Q: The target is a nuclear transport factor 2 family protein from Bacillaceae: MKWKTTLGILFTSVFLLAACGNNDKADKSTPKTTEKQTETATSNNTVKTDKPSLKEVKNIPADEKKALLAVTNQYIKAFNEKNLDAYMATISKNPSSFKYEEEKAYTKKVFETMNIIMKPLKIAVIGYKTGNANVYLELKTIVTEKGEHAVRTTRQINTYQKEDGNWKLTSIMAMETK

The starting antibody Fv, numbered sequentially along each chain, is: VH: QVQLQESGAEVMKPGASVKISCKATGYDFDNEYMEWVKQRPGHGLEWIGEIYPEIGLPYYNEKFKGKATFTADTSSNTAYMQLSSLTSEDSAVYYCARENEVIDYWGQGTTLTVSS VL: DIELTQSPATLSVTPGDSVSLSCRASQSVSNYLHWYQQKSHESPRLLIKYASTLQSGIPSRFSGSGSGTDFTLSINSVETEDFGMYFCQQNITVVFTFGGGTKLEIK

Predicted structure:
């Protein structure tokens, strides 16, 4: 519960903001009637109308895909190393689904108080358009506390926005774990 | 069918470096971990580390940091392990293995002999 | 690192005997413990995953039990092809570890 709440705060905060449609702004619309089905199950259920395509997009420029995978690597690596500066360097200064300084303070507290490792199980670029991309992450999360280990699989979509030639994380949409 | 084909046996001198390859077929190489395991004659299995190929993210057993370096080429579905500054203690069979929640497929092993 | 201690180191038996191999973890691994067989001159083969789940294609004479720190691999009525090394392995942490192995040999 408590370790889930810590990951769930990052997970929950992004999920709550994503439920407000932040990641769906790329569609330019919020078709209100289609969100009804998603409430019967969490975002990781196979409800076809509410599940984003998890297929890797085709025709993304090779250099853009490489850059997106590189920032995603830095995001995971910095978190695992508890390197707050490197972690926050992957974050937009004006994120769309959370506040930069609140995320920094929260992450600092997580790094100081918890032993968490994220291991990717799947990474795929599932959306791409000029200056905006969605990267799907399936993560094995290991929380260690005084010789006890809790393992959880989590799913999220990282939304990146290009800022001065660099991809920065601006939003996270979290999915229920299977 | 999942298959892991390792490069052939190597005979090396102390102080040299060697690069062992593992070609994978039959599964999503990019998104499944490749494990590296050492087995010395008459000894057990020793985990060296793993790599997540899609982003080239490695995880090393602390005992092998500085000794082993992992890379992966997603265009050829091939993982690599480089061993540096070889000594006689590096003489072993080296396995690559796929981990999908559990290690379930193994390469045939690469025998490395380091002798003066 | 989580240390896995296997016992006995060697087990000499006659085909048809039933045997149990022990693996003890220095910390709880929940059910994240897996068993491998390695016959002479072969790569290891997965037998049991998650303490007790038989891998597809493995004979039903193999079974696994336990959780936490104490685990057992059982072979009901050993056959001649079962002789070889048996290893336990944990993957609950980032650093995987293997047990030292049990050699099953013909008496």

A: All structures and binding changes here are computed, and none is confirmed by measurement.

Q: What about leucine in place of heavy-chain Tyr33, asparagine in place of heavy-chain Tyr52, tyrosine in place of light-chain Ile92 and leucine in place of light-chain Val94?

A: The original tyrosines cover target Lys119 through Ile123, hydrogen-bonding to that strand's backbone; Ile92 touches target His149, and Val94 target Ile117. The set is predicted to weaken binding greatly. No reliable pose emerges, but losing the tyrosines' grip is a plausible cause.

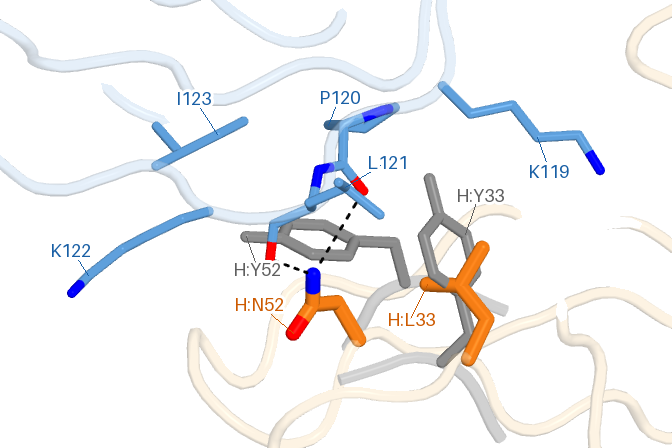
Asparagine and leucine replace heavy-chain Tyr52 and Tyr33 near target Lys119 through Ile123, with old side chains gray, new ones orange and target residues blue. The close-ups each come from a single predicted structure, whose polar contacts are dashed; the text follows the consensus of the predictions, so the two can differ.

Q: And asparagine in place of heavy-chain Leu57, with glutamine in place of light-chain Thr93?

A: Leu57 rests against target Ile76 and Pro120, Thr93 against target His149. The pair is computed to be strongly unfavorable. Its placement is uncertain, though asparagine may be too polar for that hydrophobic patch.

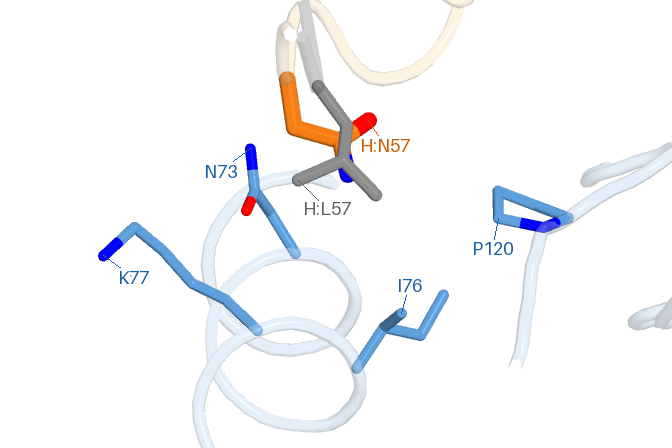
Asparagine replaces heavy-chain Leu57 near target Ile76 and Pro120, overlaid on the earlier pose.

Q: How about tryptophan in place of heavy-chain Leu57 and glycine in place of light-chain Tyr32?

A: Leu57 covers that same patch, and Tyr32 meets target Val151. This is predicted to weaken binding. In a different pose, tryptophan reaches target Asn73, Pro120 and Ile123, while glycine makes no lasting contact. Either added bulk or lost packing could be responsible.

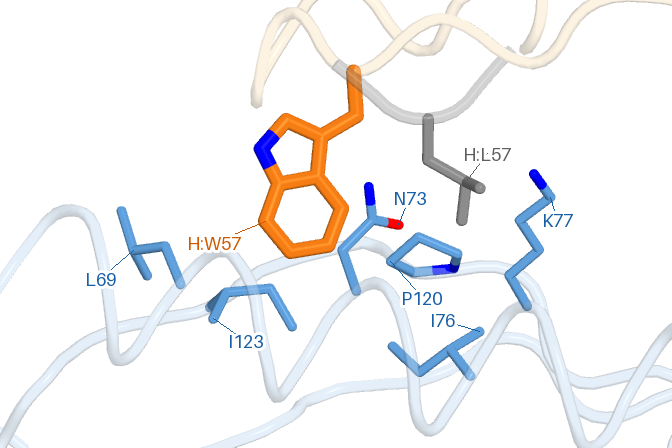
Tryptophan replaces heavy-chain Leu57 near target Asn73, Pro120 and Ile123.

Q: What of glutamate in place of heavy-chain Tyr52, valine in place of heavy-chain Glu54, and leucine in place of both light-chain Ile92 and Phe96?

A: Tyr52 grips the strand, and Glu54 touches target Leu69 near target Glu56. Ile92 meets target His149; Phe96 grazes target Lys119. Together the mutations are computed to be very unfavorable. Without a dependable pose, the missing tyrosine is only a suspect.

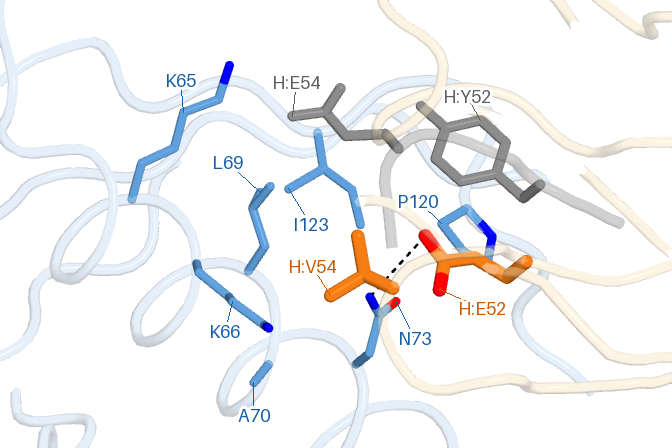
Glutamate and valine replace heavy-chain Tyr52 and Glu54 near target Leu69 and Ile123.

Q: And leucine in place of heavy-chain Asn31, with threonine in place of heavy-chain Tyr52?

A: Both originals touch target Lys122 and hydrogen-bond to the backbone of target Ile123. Binding is predicted to weaken sharply. No clear pose results, perhaps because neither replacement can reproduce those bonds.

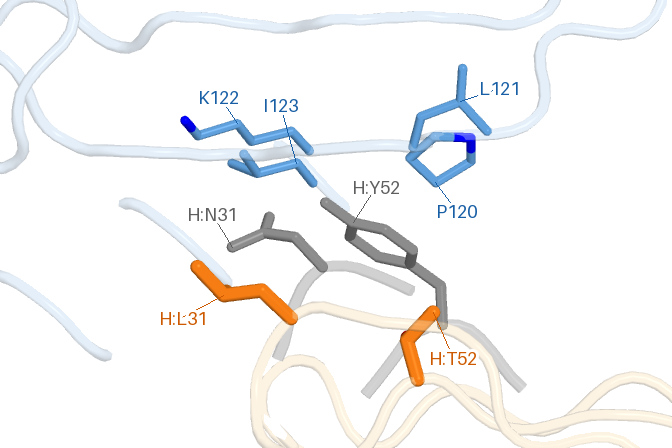
Leucine and threonine replace heavy-chain Asn31 and Tyr52 near target Lys122 and Ile123.

Q: What about leucine in place of both heavy-chain Gly56 and light-chain Tyr32, glycine in place of light-chain Thr93 and threonine in place of light-chain Val94?

A: Gly56 brushes target Asn73; the others contact target Val151, His149 and Ile117, respectively. This round is computed to be unfavorable. The antibody sits differently, with Leu32 on target Thr144 and His149, Thr94 on target Asn80, and little contact from Leu56 or Gly93. The original light-chain packing may help set the orientation.

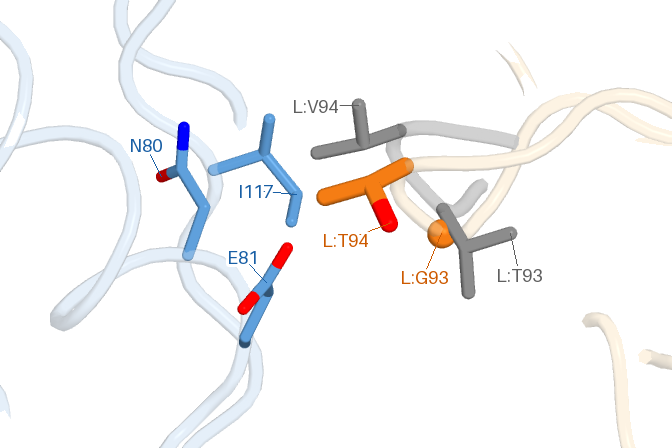
Glycine and threonine replace light-chain Thr93 and Val94 near target Asn80 and Ile117, with the old binder overlaid on the new pose.

Q: Next, phenylalanine in place of heavy-chain Ile55, arginine in place of heavy-chain Tyr59, histidine in place of light-chain Asn91 and glutamate in place of light-chain Ile92?

A: Ile55 nestles among target Leu69, Asn73 and Ile123. Tyr59 engages target Met118 and Lys119, Asn91's backbone bonds to target Lys140, and Ile92 meets target His149. A large weakening of binding is predicted, with no trustworthy pose. Phenylalanine might crowd its site, or arginine repel Lys119.

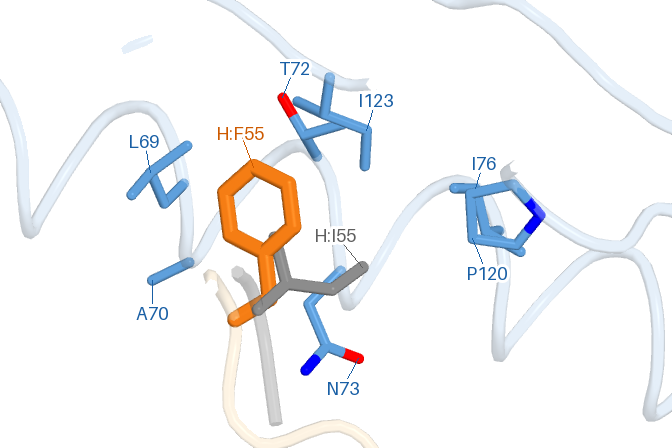
Phenylalanine replaces heavy-chain Ile55 near target Leu69, Asn73 and Ile123, overlaid on the earlier pose.

Q: And tryptophan in place of both heavy-chain Glu50 and Glu54?

A: Glu50 forms a salt bridge with target Lys119; Glu54 lies against target Leu69. These mutations are computed to be highly unfavorable. Trp50 contacts Lys119, and Trp54 target Leu69 and Ile123, but the pose shifts. Although heavy-chain Glu99 takes over the bridge, heavy-chain Asn31, Tyr52 and Tyr59 lose bonds to the target backbone, suggesting the large rings dislodge them.

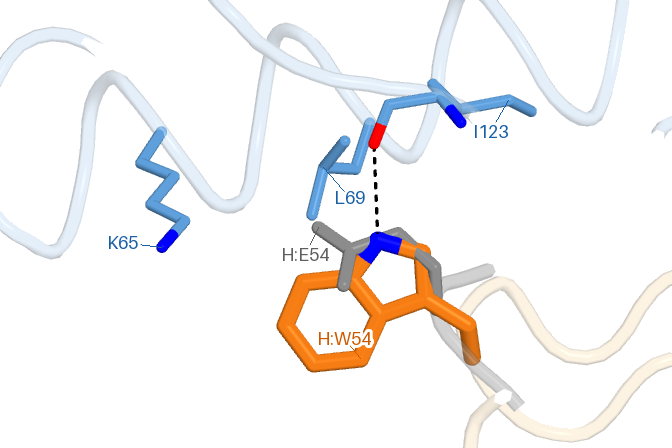
Tryptophan replaces heavy-chain Glu54 near target Lys65, Leu69 and Ile123.

Q: What about valine in place of heavy-chain Ile55 and isoleucine in place of light-chain Thr93?

A: Ile55 touches target Leu69, Asn73 and Ile123, and Thr93 target His149. The pair is predicted to strengthen binding, displacing the starting design as the incumbent. Both keep their packing partners, although position 55's backbone bond to Asn73 disappears. The contacts don't explain the gain.

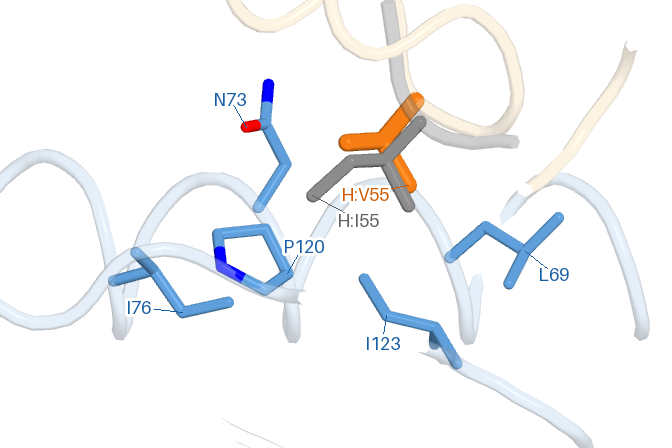
Valine replaces heavy-chain Ile55 near target Leu69, Asn73 and Ile123.

Q: On that design's heavy chain, what about leucine in place of Glu54, aspartate in place of Gly56, methionine in place of Leu57 and histidine in place of Asn100?

A: Glu54 touches target Leu69 close to target Glu56, and Leu57 now meets target Lys77 and Pro120; the others lack stable contacts. The combination is computed to be favorable and becomes the incumbent. Leu54 covers target Leu69 and Ile123, and Met57 spans target Asn73, Ile76 and Pro120, while Asp56 and His100 stay unengaged. Heavy-chain Glu99 bridges to target Lys119, though heavy-chain Tyr59 loses its hydrogen bond. Trading charge repulsion for hydrophobic packing may help, but no mutation is tested alone.

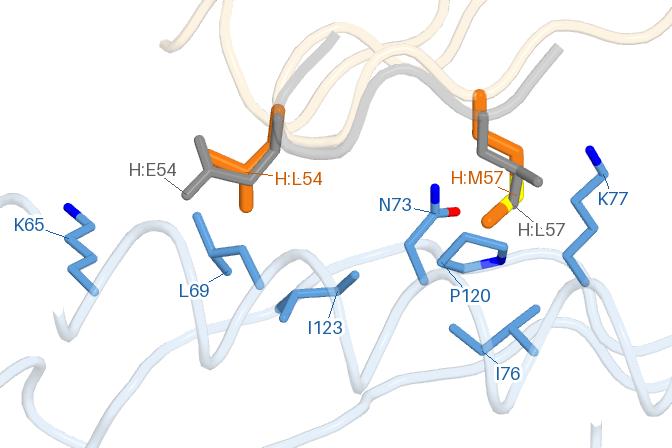
Leucine and methionine replace heavy-chain Glu54 and Leu57 near target Leu69, Ile76 and Pro120.

Q: And methionine in place of heavy-chain Tyr52, with tryptophan in place of light-chain Asn31?

A: Tyr52 bonds to the backbone of target Lys122 and Ile123; Asn31 skims target Lys28. Predicted binding weakens. Methionine touches target Pro120 and Lys122, tryptophan finds no stable partner, and light-chain Val94 leaves target Ile117. The lost tyrosine bonds probably matter.

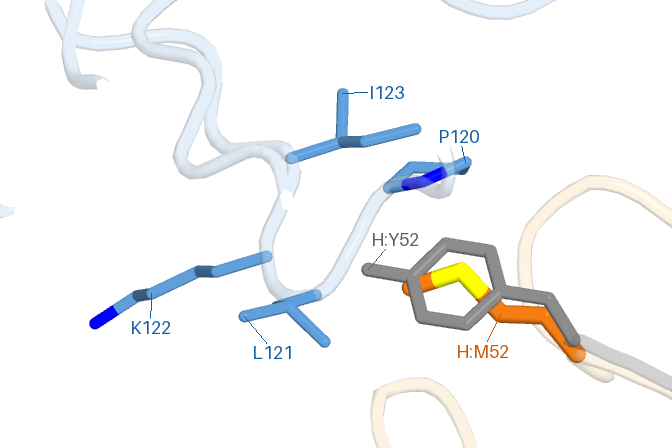
Methionine replaces heavy-chain Tyr52 near target Pro120 through Ile123.

Q: How about phenylalanine in place of heavy-chain Val55 and lysine in place of light-chain Asn91?

A: Val55 contacts target Leu69, Asn73 and Ile123; Asn91's backbone bonds to target Lys140. The result is computed to be severely unfavorable. Phenylalanine touches more of the target, but lysine lands near target Lys119 and Lys140, and heavy-chain Tyr52 and light-chain Gln27 lose hydrogen bonding. Repulsion, crowding or both could explain it.

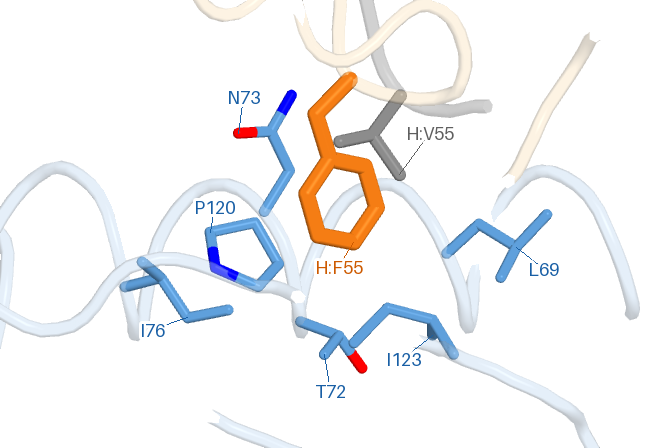
Phenylalanine replaces heavy-chain Val55 near target Leu69, Thr72 and Ile76.

Q: What of threonine in place of heavy-chain Pro58 and histidine in place of heavy-chain Tyr59?

A: Pro58 has no consistent contact, while Tyr59 leans on target Lys119. This is predicted to strengthen binding, giving a new incumbent. Thr58 remains unengaged, His59 only grazes Lys119, and some packing on target Asn73 and Ile117 disappears. The contacts offer no clear explanation.

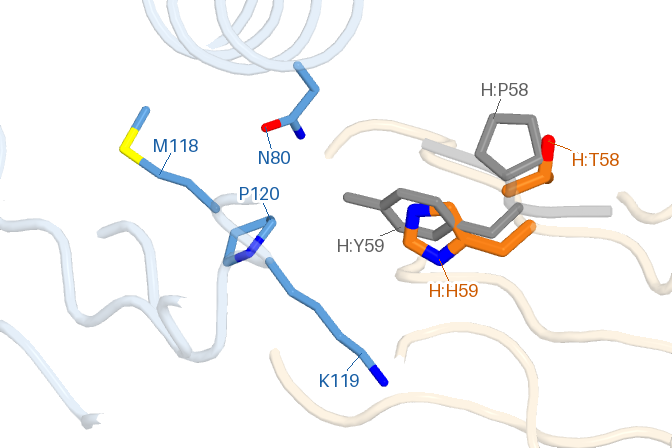
Threonine and histidine replace heavy-chain Pro58 and Tyr59 near target Met118 and Lys119.

Q: And isoleucine in place of heavy-chain Val55, tyrosine in place of heavy-chain Glu99, alanine in place of light-chain Ile92 and glycine in place of light-chain Ile93?

A: Val55 holds its usual site, Glu99 pairs with target Lys119, and both isoleucines touch target His149, with Ile92 also on target Val151. The round is computed to be unfavorable. Ile55 packs like valine, Tyr99 bonds to target Lys140, and alanine and glycine scarcely reach the target. The lost salt bridge and packing may outweigh contacts gained elsewhere.

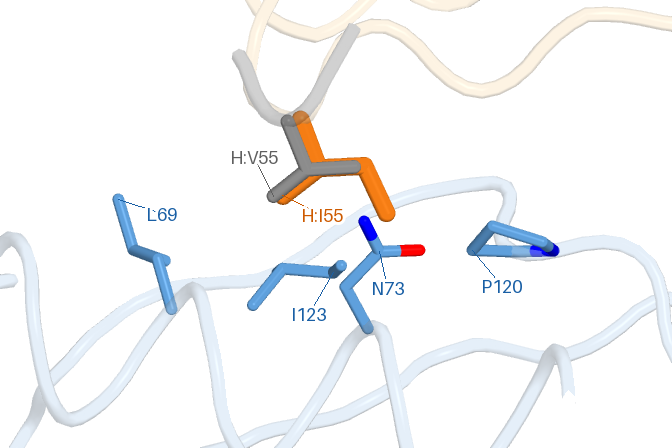
Isoleucine replaces heavy-chain Val55 near target Leu69, Asn73 and Ile123.

Q: What about tyrosine in place of light-chain Ile92 and asparagine in place of light-chain Phe96?

A: Ile92 covers target His149 and Val151; Phe96 brushes target Lys119. Predicted binding is essentially unchanged, so the incumbent stays. Tyrosine retains Val151 and bonds to His149's backbone, while asparagine makes no lasting contact. Packing gains and losses elsewhere may cancel.

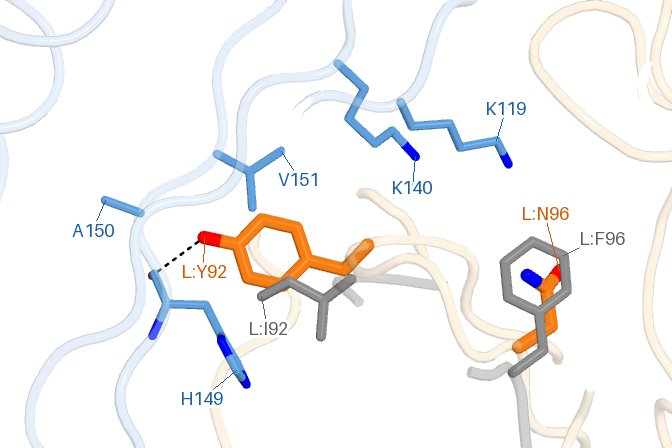
Tyrosine and asparagine replace light-chain Ile92 and Phe96 near target Lys119, His149 and Val151.

Q: Which design comes out best?

A: The one carrying heavy-chain Leu54, Val55, Asp56, Met57, Thr58, His59 and His100, plus light-chain Ile93. Its interface is confidently modelled, and it is predicted to bind far more strongly than the start: VH: QVQLQESGAEVMKPGASVKISCKATGYDFDNEYMEWVKQRPGHGLEWIGEIYPLVDMTHYNEKFKGKATFTADTSSNTAYMQLSSLTSEDSAVYYCAREHEVIDYWGQGTTLTVSS VL: DIELTQSPATLSVTPGDSVSLSCRASQSVSNYLHWYQQKSHESPRLLIKYASTLQSGIPSRFSGSGSGTDFTLSINSVETEDFGMYFCQQNIIVVFTFGGGTKLEIK

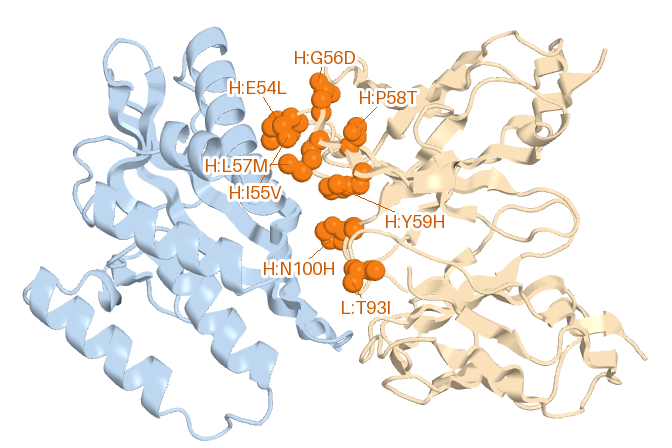
The final complex shows the target pale blue, the binder pale orange and mutated side chains as orange spheres.

Q: What does this target want from a binder?

A: The predictions favor heavy-chain Asn31, Tyr33 and Tyr52 packing along the target strand from Lys119 to Ile123 and hydrogen-bonding to its backbone, with heavy-chain Glu50 and Glu99 pairing with Lys119. They favor moderate-sized hydrophobic residues at heavy-chain 54, 55 and 57, facing target Leu69, Ile76, Pro120 and Ile123. Light-chain 32, 92 and 93 appear to need enough nonpolar bulk to cover target His149 and Val151, supported by hydrogen bonds from light-chain Gln27 and Asn91.

They disfavor replacing heavy-chain Tyr52, putting large aromatics at heavy-chain 50, 54, 55 or 57, trimming light-chain contacts to glycine, and adding positive charge near target Lys119 and Lys140. Because the mutations always come in groups, each preference remains an inference.